# Designing a nanobody against S-adenosylmethionine decarboxylase

Target, S-adenosylmethionine decarboxylase from Ktedonobacteria: MTTPPVGLHILSELYDCERVGKIDKQTLSEKVAQLVRENQLTQIGALYHEFEGGGITAVIPLAESHIALHTWPELAYVTLEVYVCNYTRDNSNAARNVHQAIAELFAPGRMQTHELTR

Starting nanobody, numbered sequentially along its chain: EVKLVESGGGLVQPGGSLRLSCAASGFTVGKNYMGWYRQTPGKQRDLVADIIFNLLDFYGDSVKGRFTISRDNTKNTVYLQMNSLKPEDTAVYYCARSVLVGGERVDYWGQGTQVTVSS

The predicted pose of the binder on its target:
């Protein structure tokens, strides 16, 4: 008998990200891909879209699930989520490490974080 | 225990160079947000440069092109190479480790090292 996989979904709001507007789409894409590789997760695609005004929406599917983020330079604000499935192995430490490292790219003054097991 | 020890400050003539070092213990510099700040009397500490993990570095506008932040993971040390020094660069320079603790930014500071640029 098998049960549905249980994963870890980390959601966060990053405040006081004064440098968010100085991080362009190309740089963010390269650094996120690097962090995924360094944490033994498998990136299978990416969509990065930059809006007028400099905000970025990114969705990065992983074999283990996904990363998504949205930036608002005019508000110095970022939302970030990292979701991993723990079906064949425990990816929870990788998810926490990747989440923390991506968050620090934006140097938030304050961050609220929620972890969900799902 | 987190500890940061700055060194390399001193007196230098305009146009000269200095290299500041920040030796760290109790954590790994390469997996942390590290920065150099400077302060003159009566003013707030200003960011000079920072390096975020192995990923990004940033510089204050007044030092871009003249200063370079770097790190050596084998020595657990962060450096600030300061070239083309000007009298306006005179300040106490502080190394900092910056972390989110319980979702709030907390900075750990060294004791500072004096840099004086004067003829």
């Amino acid at each position: 008998m098998t049960t549905p996989p249980v994963g870890l979904h980390i959601l966060s709001e990053l405040y006081d990200c004064e440098r968010v507007g100085k991080i362009d789409k190309q740089t963010l894409s390269e650094k996120v891909a690097q962090l995924v590789r360094e944490n033994q997760l498998t990136q299978i695609g990416a969509l990065y879209h930059e809006f007028e005004g400099g905000g970025i929406t990114a969705v990065i599917p992983l074999a283990e699930s996904h990363i998504a983020l949205h930036t608002w330079p005019e508000l110095a604000y970022v939302t970030l989520e990292v979701y991993v499935c723990n079906y064949t192995r425990d990816n929870s430490n990788a998810a926490r490490n990747v989440h923390q490292a991506i968050a620090e790219l934006f140097a938030p003054g304050r961050m609220q974080t929620h972890e969900l097991t799902r | 225990e987190v500890k940061l020890v700055e060194s390399g400050g001193g007196l230098v003539q305009p146009g000269g160079s200095l290299r500041l070092s920040c030796a760290a213990s109790g954590f790994t510099v390469g997996k942390n947000y590290m920065g150099w700040y400077r302060q003159t009397p009566g003013k707030q500490r200003d960011l000079v440069a920072d390096i975020i993990f192995n990923l990004l570095d940033f510089y204050g506008d007044s030092v871009k092109g003249r200063f370079t932040i770097s790190r050596d993971n084998t020595k657990n040390t962060v450096y600030l190479q300061m070239n083309s020094l000007k009298p306006e660069d005179t300040a106490v320079y502080y190394c900092a480790r910056s972390v989110l603790v319980g979702g709030e930014r907390v900075d750990y500071w060294g004791q500072g090292t004096q840099v004086t640029v004067s003829s």

All structures and effects on binding described here come from computational prediction, not from measurement.

## Round 1: F53->S/L56->S/S98->G

What happens when two hydrophobic CDR2 residues become serine and a CDR3 serine becomes glycine?

Result: The calculation strongly disfavors the change, and the starting nanobody remains the working design. Binder F53 rests against target A101 and E104, and binder L56 against target K31 and L105, while binder S98 only grazes the surface. The variant has no reliable placement, plausibly because serines cannot replace that nonpolar packing.

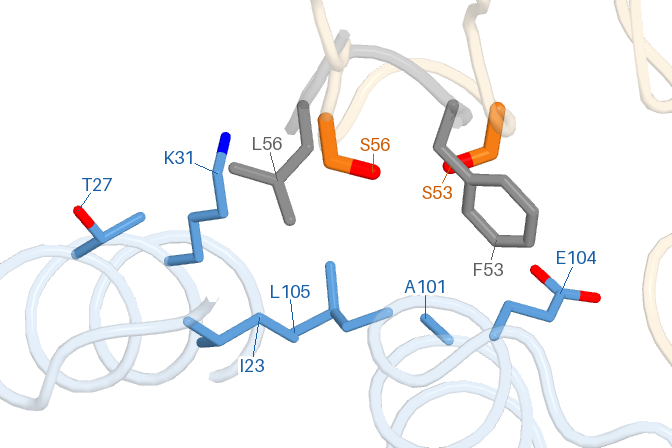
F53->S and L56->S, with old side chains gray, new ones orange, and target residues including K31, A101, E104 and L105 blue. Dashes in these pictures mark polar contacts in a single prediction; some don't hold up in repeat predictions, and the text doesn't count them.

## Round 2: Y33->V/E104->R

How does the binder fare with a smaller CDR1 side chain and a charge reversal in CDR3?

Result: The pair is predicted to stabilize the complex and enters the working design. Binder Y33 hydrogen-bonds to target R19 and touches A107; valine instead meets target E104. Binder R104 lies against target R110, as the glutamate did, now pairing like charges. Binder I52 gains contact with target L105, but binder R105 loses its salt bridge to target E104. Better packing may outweigh these polar costs, though the contacts leave that uncertain.

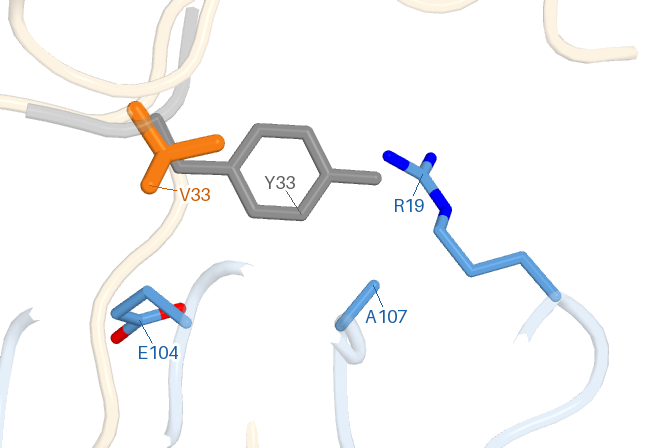
Y33->V beside target R19, E104 and A107.

## Round 3: I52->L/F58->G/L100->V/R105->G

What follows from two aliphatic swaps and two new glycines across CDR2 and CDR3?

Result: This variant is far less likely to bind, by the model, and is dropped. No dependable pose emerges. The glycines remove the binder F58 ring from target R19, K22 and I23, and the binder R105 side chain from beside target G109. Those losses may matter, as may reshaping binder I52 against target E104 and L105, or binder L100 against target M111.

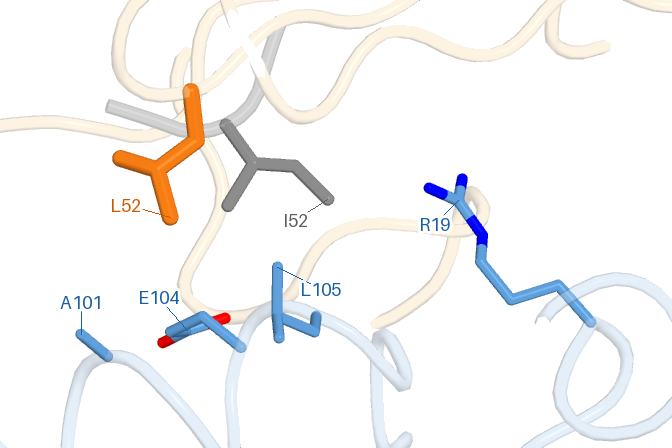
I52->L laid onto the earlier pose, near target R19, E104 and L105.

## Round 4: D50->Y/L56->Q

What if CDR2 trades an acid for a ring and a leucine for an amide?

Result: A large destabilization is predicted, so the working design stands. Binder Y50 still touches target R19 but cannot form the aspartate's salt bridge. Binder Q56 hydrogen-bonds to target K31, giving up the leucine's contact with target L105. Binder N54 and L55 also lose hydrogen bonds to target E38 and K31, suggesting that the disturbance spreads along the loop.

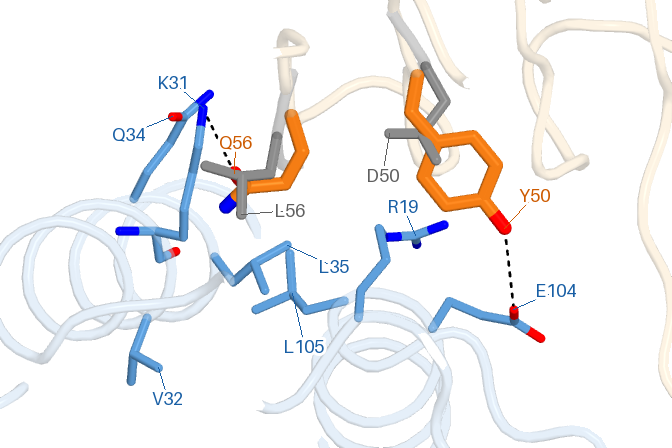
D50->Y and L56->Q near target R19, K31, L35 and L105, with the old binder laid onto the new pose.

## Round 5: V29->I/F53->Y/D57->A/R105->H

How does the model respond to substitutions in all three CDRs?

Result: The calculation favors the set, and all four are carried forward. Binder Y53 keeps the phenylalanine's contacts with target A101 and E104. Binder H105 exchanges the arginine's backbone pairing with target G109 for hydrogen bonds to target E104 and the P108 backbone. Binder L100 gains a backbone hydrogen bond to target Q100 and packing against target E104. These additions probably help; binder positions 29 and 57 make no lasting contact before or after.

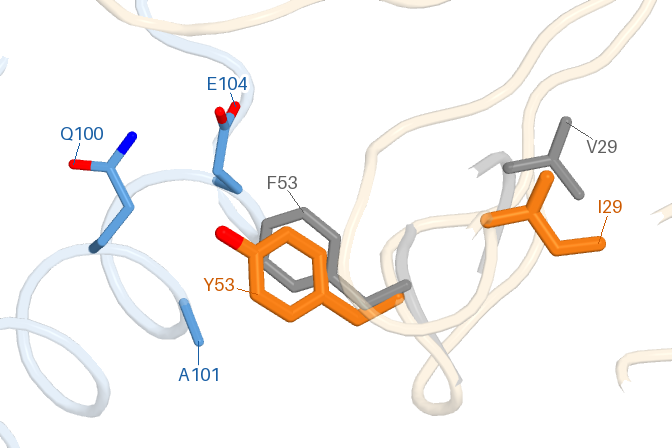
F53->Y and V29->I, with target Q100, A101 and E104.

## Round 6: N32->S/Y53->F

What is the effect of a serine in CDR1 and one less hydroxyl in CDR2?

Result: The model makes this variant less likely to bind, and it is set aside. Either ring at binder position 53 meets target A101 and E104, and position 32 stays off the interface. Binder L100, however, loses its backbone hydrogen bond to target Q100, so the cost may be indirect.

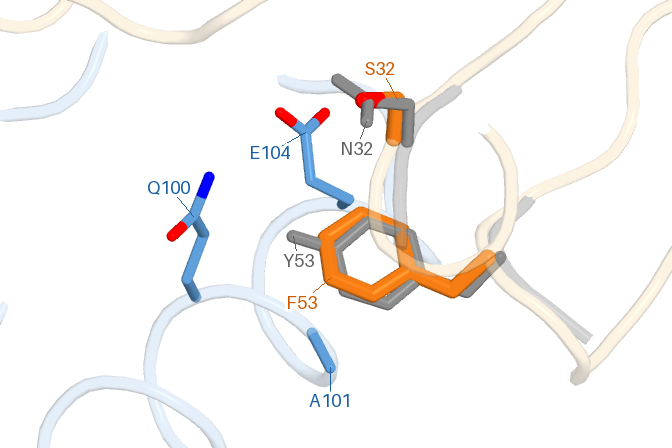
Y53->F and N32->S, with target Q100, A101 and E104.

## Round 7: I52->P/L55->F/F58->Y/R104->P

What do prolines in CDR2 and CDR3 do alongside two aromatic substitutions?

Result: Together they are predicted to destabilize the complex greatly, and none is kept. The model cannot settle on a pose. Proline restricts the backbone, which could disturb binder position 52 against target E104 and L105, or binder position 104 against target R110. A ring may also fit poorly where binder L55 nestles among target K31, Q34, L35 and L105.

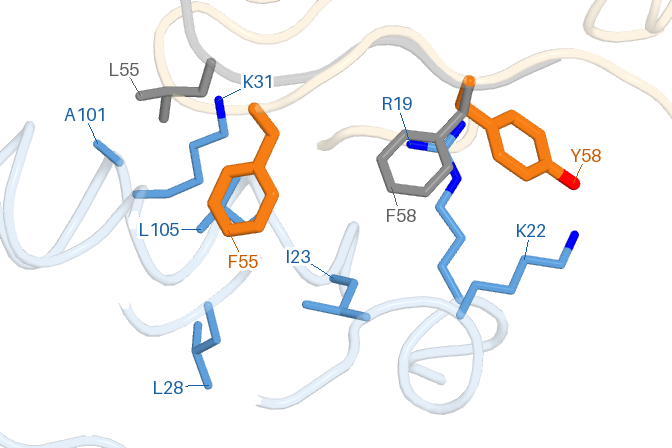
L55->F and F58->Y laid onto the earlier pose, near target R19, I23, K31 and L105.

## Round 8: L55->W/R104->N

How do tryptophan in CDR2 and asparagine in CDR3 compare with the working design?

Result: They are heavily disfavored by the calculation and discarded. Asparagine would remove the like-charge pairing with target R110, yet no credible complex is found. Tryptophan may be too bulky for the helical surface around target K31 and L35 that leucine occupies.

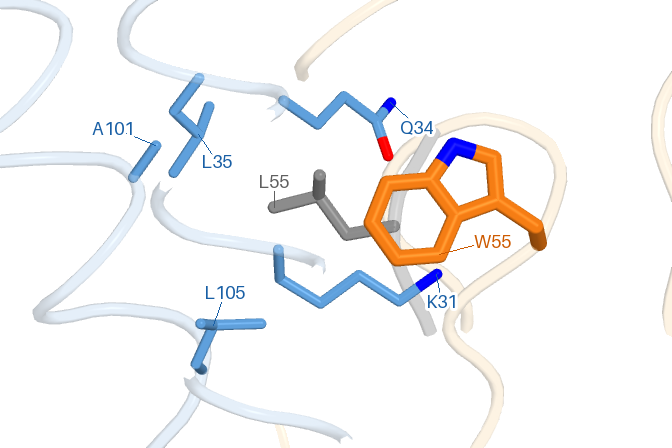
L55->W laid onto the earlier pose, among target K31, Q34, L35 and L105.

## Round 9: Y53->F/L55->I/G103->S

What comes of three chemically modest changes in CDR2 and CDR3?

Result: Binding becomes much less likely, by the model, and the working design is unchanged. Without a trustworthy pose, the reasons are tentative. Isoleucine branches beside the backbone through which binder L55 hydrogen-bonds to target K31, and serine adds a side chain where binder G103 pairs backbones with target M111. Either could hinder a close approach.

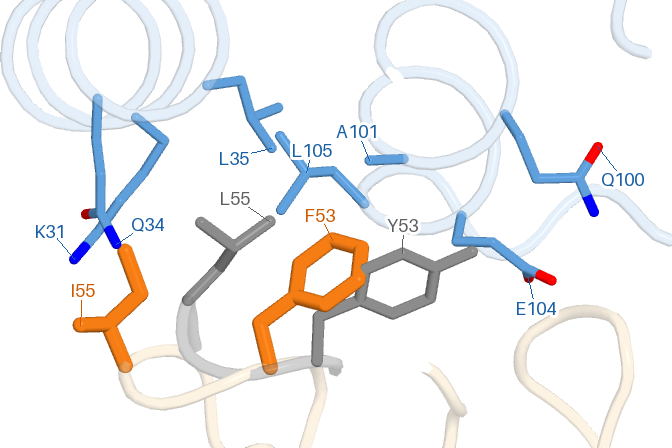
L55->I and Y53->F laid onto the earlier pose, near target K31, L35, A101 and E104.

## Round 10: L100->H/H105->V

What happens when CDR3 gains a histidine at one position and gives one up at another?

Result: The exchange is predicted to destabilize the complex and is not adopted. Binder L100 contacts target Q100, E104 and M111; histidine instead hydrogen-bonds to target R19 and E104 and touches A107. Binder V105 lacks the former hydrogen bonds to target E104 and P108, and binder N54 releases target E38. The new contacts apparently fail to repay these losses.

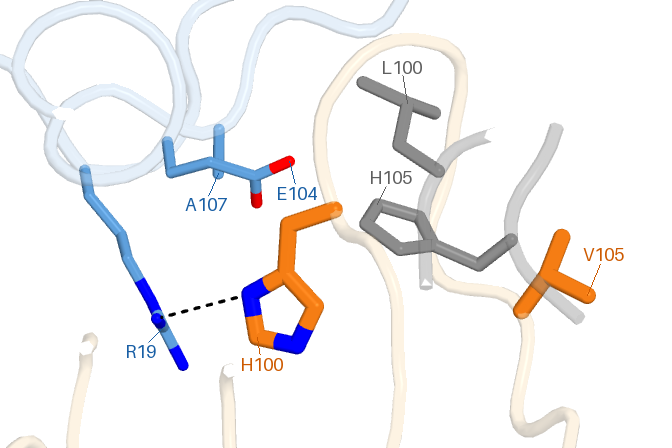
L100->H and H105->V near target R19, E104 and A107, with the old binder laid onto the new pose.

## Round 11: I29->V/I52->V/R104->E/H105->R

What if three binder positions revert to their starting residues while position 52 in CDR2 shortens?

Result: The calculation is essentially indifferent, so the working design stays. Binder V52 preserves packing against target E104 and L105, binder E104 still meets target R110, and binder R105 resumes backbone pairing with target G109. Binder L100 loses its contacts with target Q100 and E104; why this carries no clear net cost is unexplained.

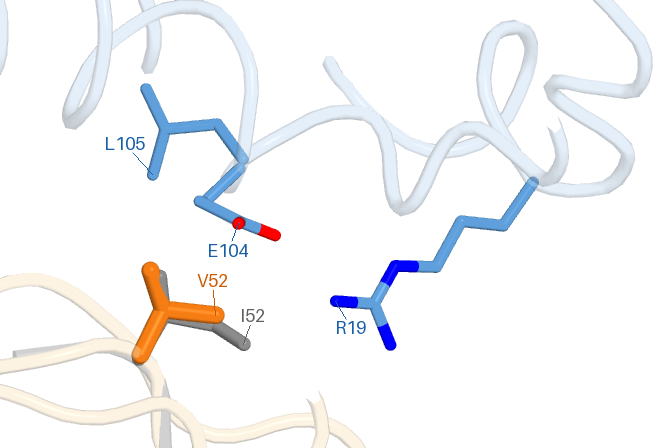
I52->V beside target R19, E104 and L105.

## Round 12: L55->E/L100->S

How does the binder fare when leucines in CDR2 and CDR3 turn polar?

Result: The model predicts severe destabilization, and both leucines stay. The variant cannot be placed with confidence. Binder L55 covers target L35 and L105, and binder L100 covers target M111; a charged glutamate and a small serine are probably poor partners for these nonpolar side chains.

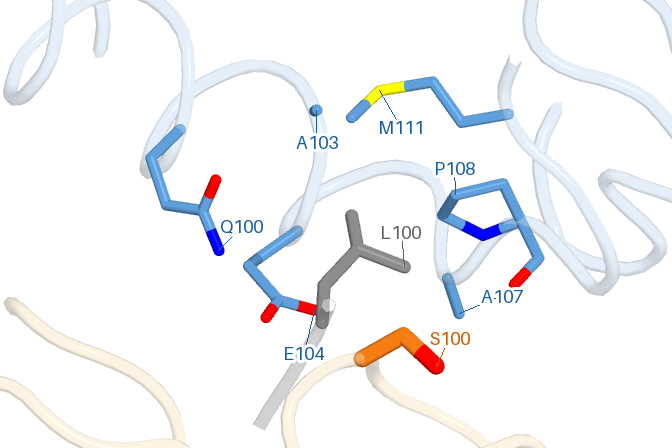
L100->S laid onto the earlier pose, near target Q100, E104 and M111.

## Round 13: L100->S/G103->W

What follows when one CDR3 residue shrinks and another grows?

Result: This pair is strongly disfavored by the calculation and left behind. No convincing pose appears. Serine would forfeit much of the leucine's packing against target E104 and M111, while tryptophan may obstruct the backbone pairing of binder G103 with target M111.

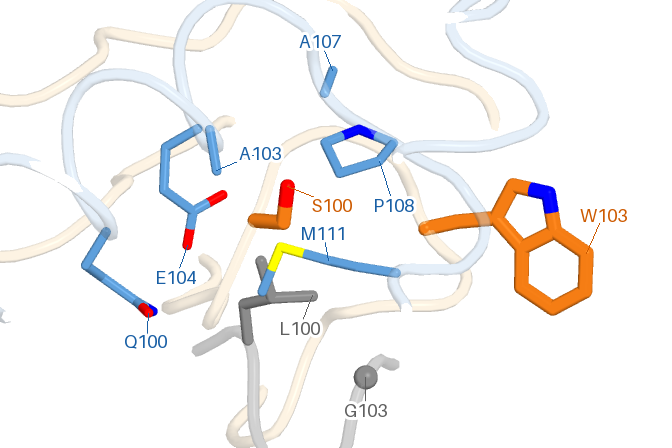
L100->S and G103->W laid onto the earlier pose, near target E104, P108 and M111.

## Round 14: L55->D/G103->F

What do an acid in CDR2 and an aromatic ring in CDR3 bring?

Result: The variant is much less likely to bind, by the model, and is not kept. Binder D55 only brushes target K31, losing the leucine's packing and backbone hydrogen bond. Binder F103 leans on target R110 but lacks the glycine's bond to target M111. Binder N54 switches from target E38 to K31 and Q34, apparently without compensating.

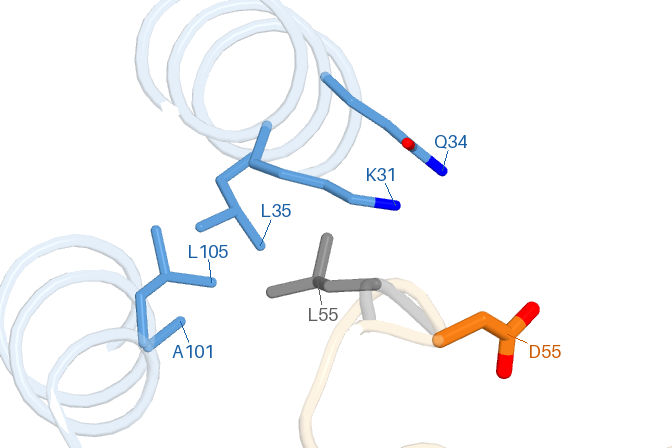
L55->D among target K31, Q34, L35 and L105.

## Round 15: N54->K/V99->Y/G103->M

How are three larger side chains in CDR2 and CDR3 received?

Result: They are predicted to destabilize the complex sharply, leaving the working design as it is. The binder's placement becomes uncertain. Although lysine could complement target E38, it may not reproduce the hydrogen bond from binder N54. Methionine may disrupt backbone pairing with target M111, and tyrosine adds bulk where binder V99 skims target E104.

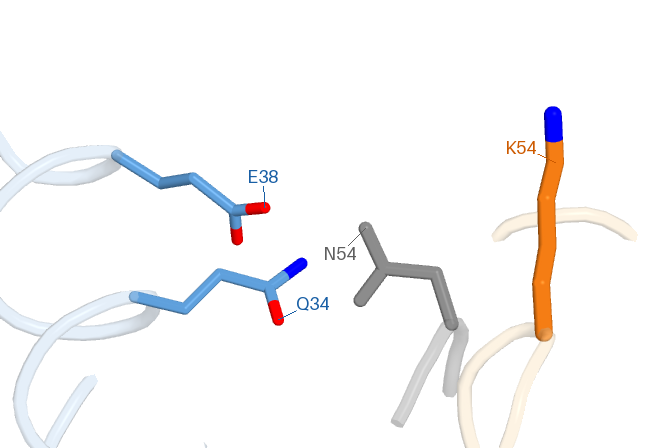
N54->K beside target Q34 and E38.

## Round 16: Y53->W/L55->W

What happens with two tryptophans in CDR2?

Result: The calculation disfavors them by a wide margin, and neither is retained. Binder W53 keeps target A101 but loses target E104; binder W55 keeps target K31, Q34 and L35 but loses L105. Hydrogen bonds to target E38 and Q100 also vanish, suggesting that the larger rings shift the binder out of its close fit.

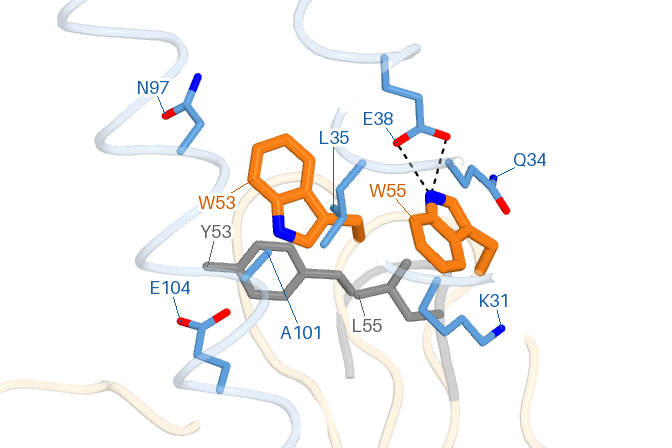
Y53->W and L55->W near target K31, L35, E38, A101 and E104.

## Round 17: I52->V/A57->S/V99->A

What comes of trimming side chains in CDR2 and CDR3 and adding a serine to CDR2?

Result: The variant is more likely to bind, by the model, and becomes the working design. Binder V52 retains the isoleucine's contacts with target E104 and L105, binder S57 makes no steady contact, and binder A99 still only skims target E104. Binder Y53 loses its contact with that glutamate. These contacts do not explain the gain, though smaller side chains may let the loops settle differently.

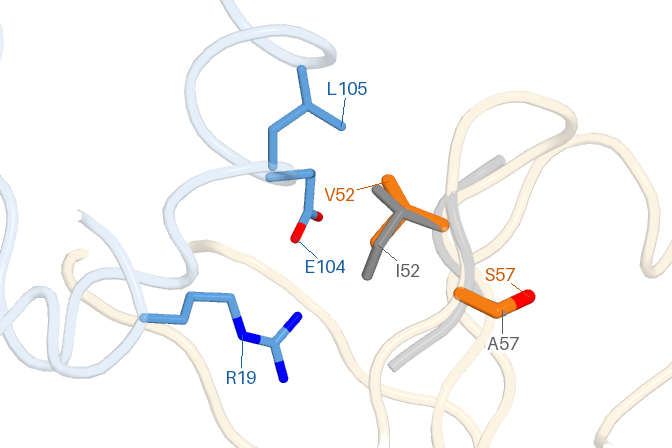
I52->V and A57->S, with target R19, E104 and L105.

## Round 18: D50->I/A99->H/L100->R/R104->L

What if charged and nonpolar residues are redistributed across CDR2 and CDR3?

Result: A major destabilization is predicted, and the set is rejected. No reliable pose remains. Isoleucine cannot maintain the salt bridge from binder D50 to target R19, nor leucine the one that binder R104 now makes with target E104. Arginine also brings charge to where binder L100 sits among target A103, P108 and M111. Any of these could contribute.

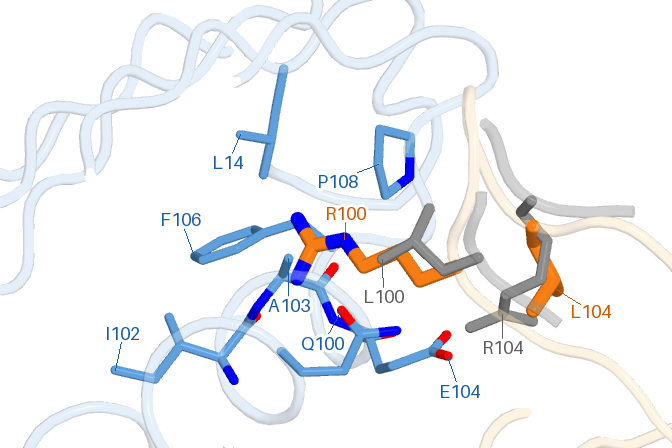
L100->R and R104->L laid onto the earlier pose, near target Q100, A103, E104 and P108.

## What the target wants from a binder

The best design overall comes from round 17, and the calculation strongly favors it over the start. Its net substitutions are V29->I/Y33->V/I52->V/F53->Y/D57->S/V99->A/E104->R/R105->H.

Final sequence: EVKLVESGGGLVQPGGSLRLSCAASGFTIGKNVMGWYRQTPGKQRDLVADIVYNLLSFYGDSVKGRFTISRDNTKNTVYLQMNSLKPEDTAVYYCARSALVGGRHVDYWGQGTQVTVSS

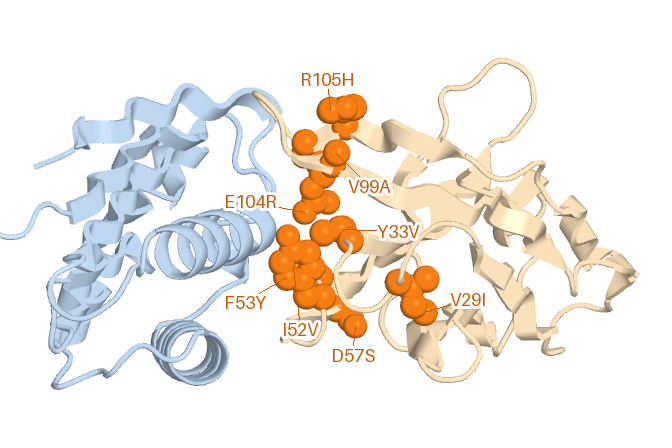
The whole final complex, with the target pale blue, the binder pale orange, and side chains that differ from the start as orange spheres.

Because every round combines substitutions, preferences at single positions are inferences. The predictions favor medium-sized nonpolar side chains against the target's helices: binder L55 and L56 around target K31 and L105, valine or isoleucine at binder position 52, and binder L100 reaching from target Q100 to M111. Binder V33 adds packing against target E104, while binder Y53 and F58 supply rings against target A101 and I23, respectively.

Around this core, the favored design has salt bridges from binder D50, framework D61 and R104 to target R19, K22 and E104, respectively, and a hydrogen bond from binder N54 to target E38. A CDR3 glycine pairs backbones with target M111: binder G103 earlier, and G102 in the final design.

The predictions argue against replacing binder L55, L56 or L100, removing the acid at binder position 50, or giving binder G103 a side chain, since every variant that does so is disfavored. They favor preserving these anchors and adjusting the residues around them.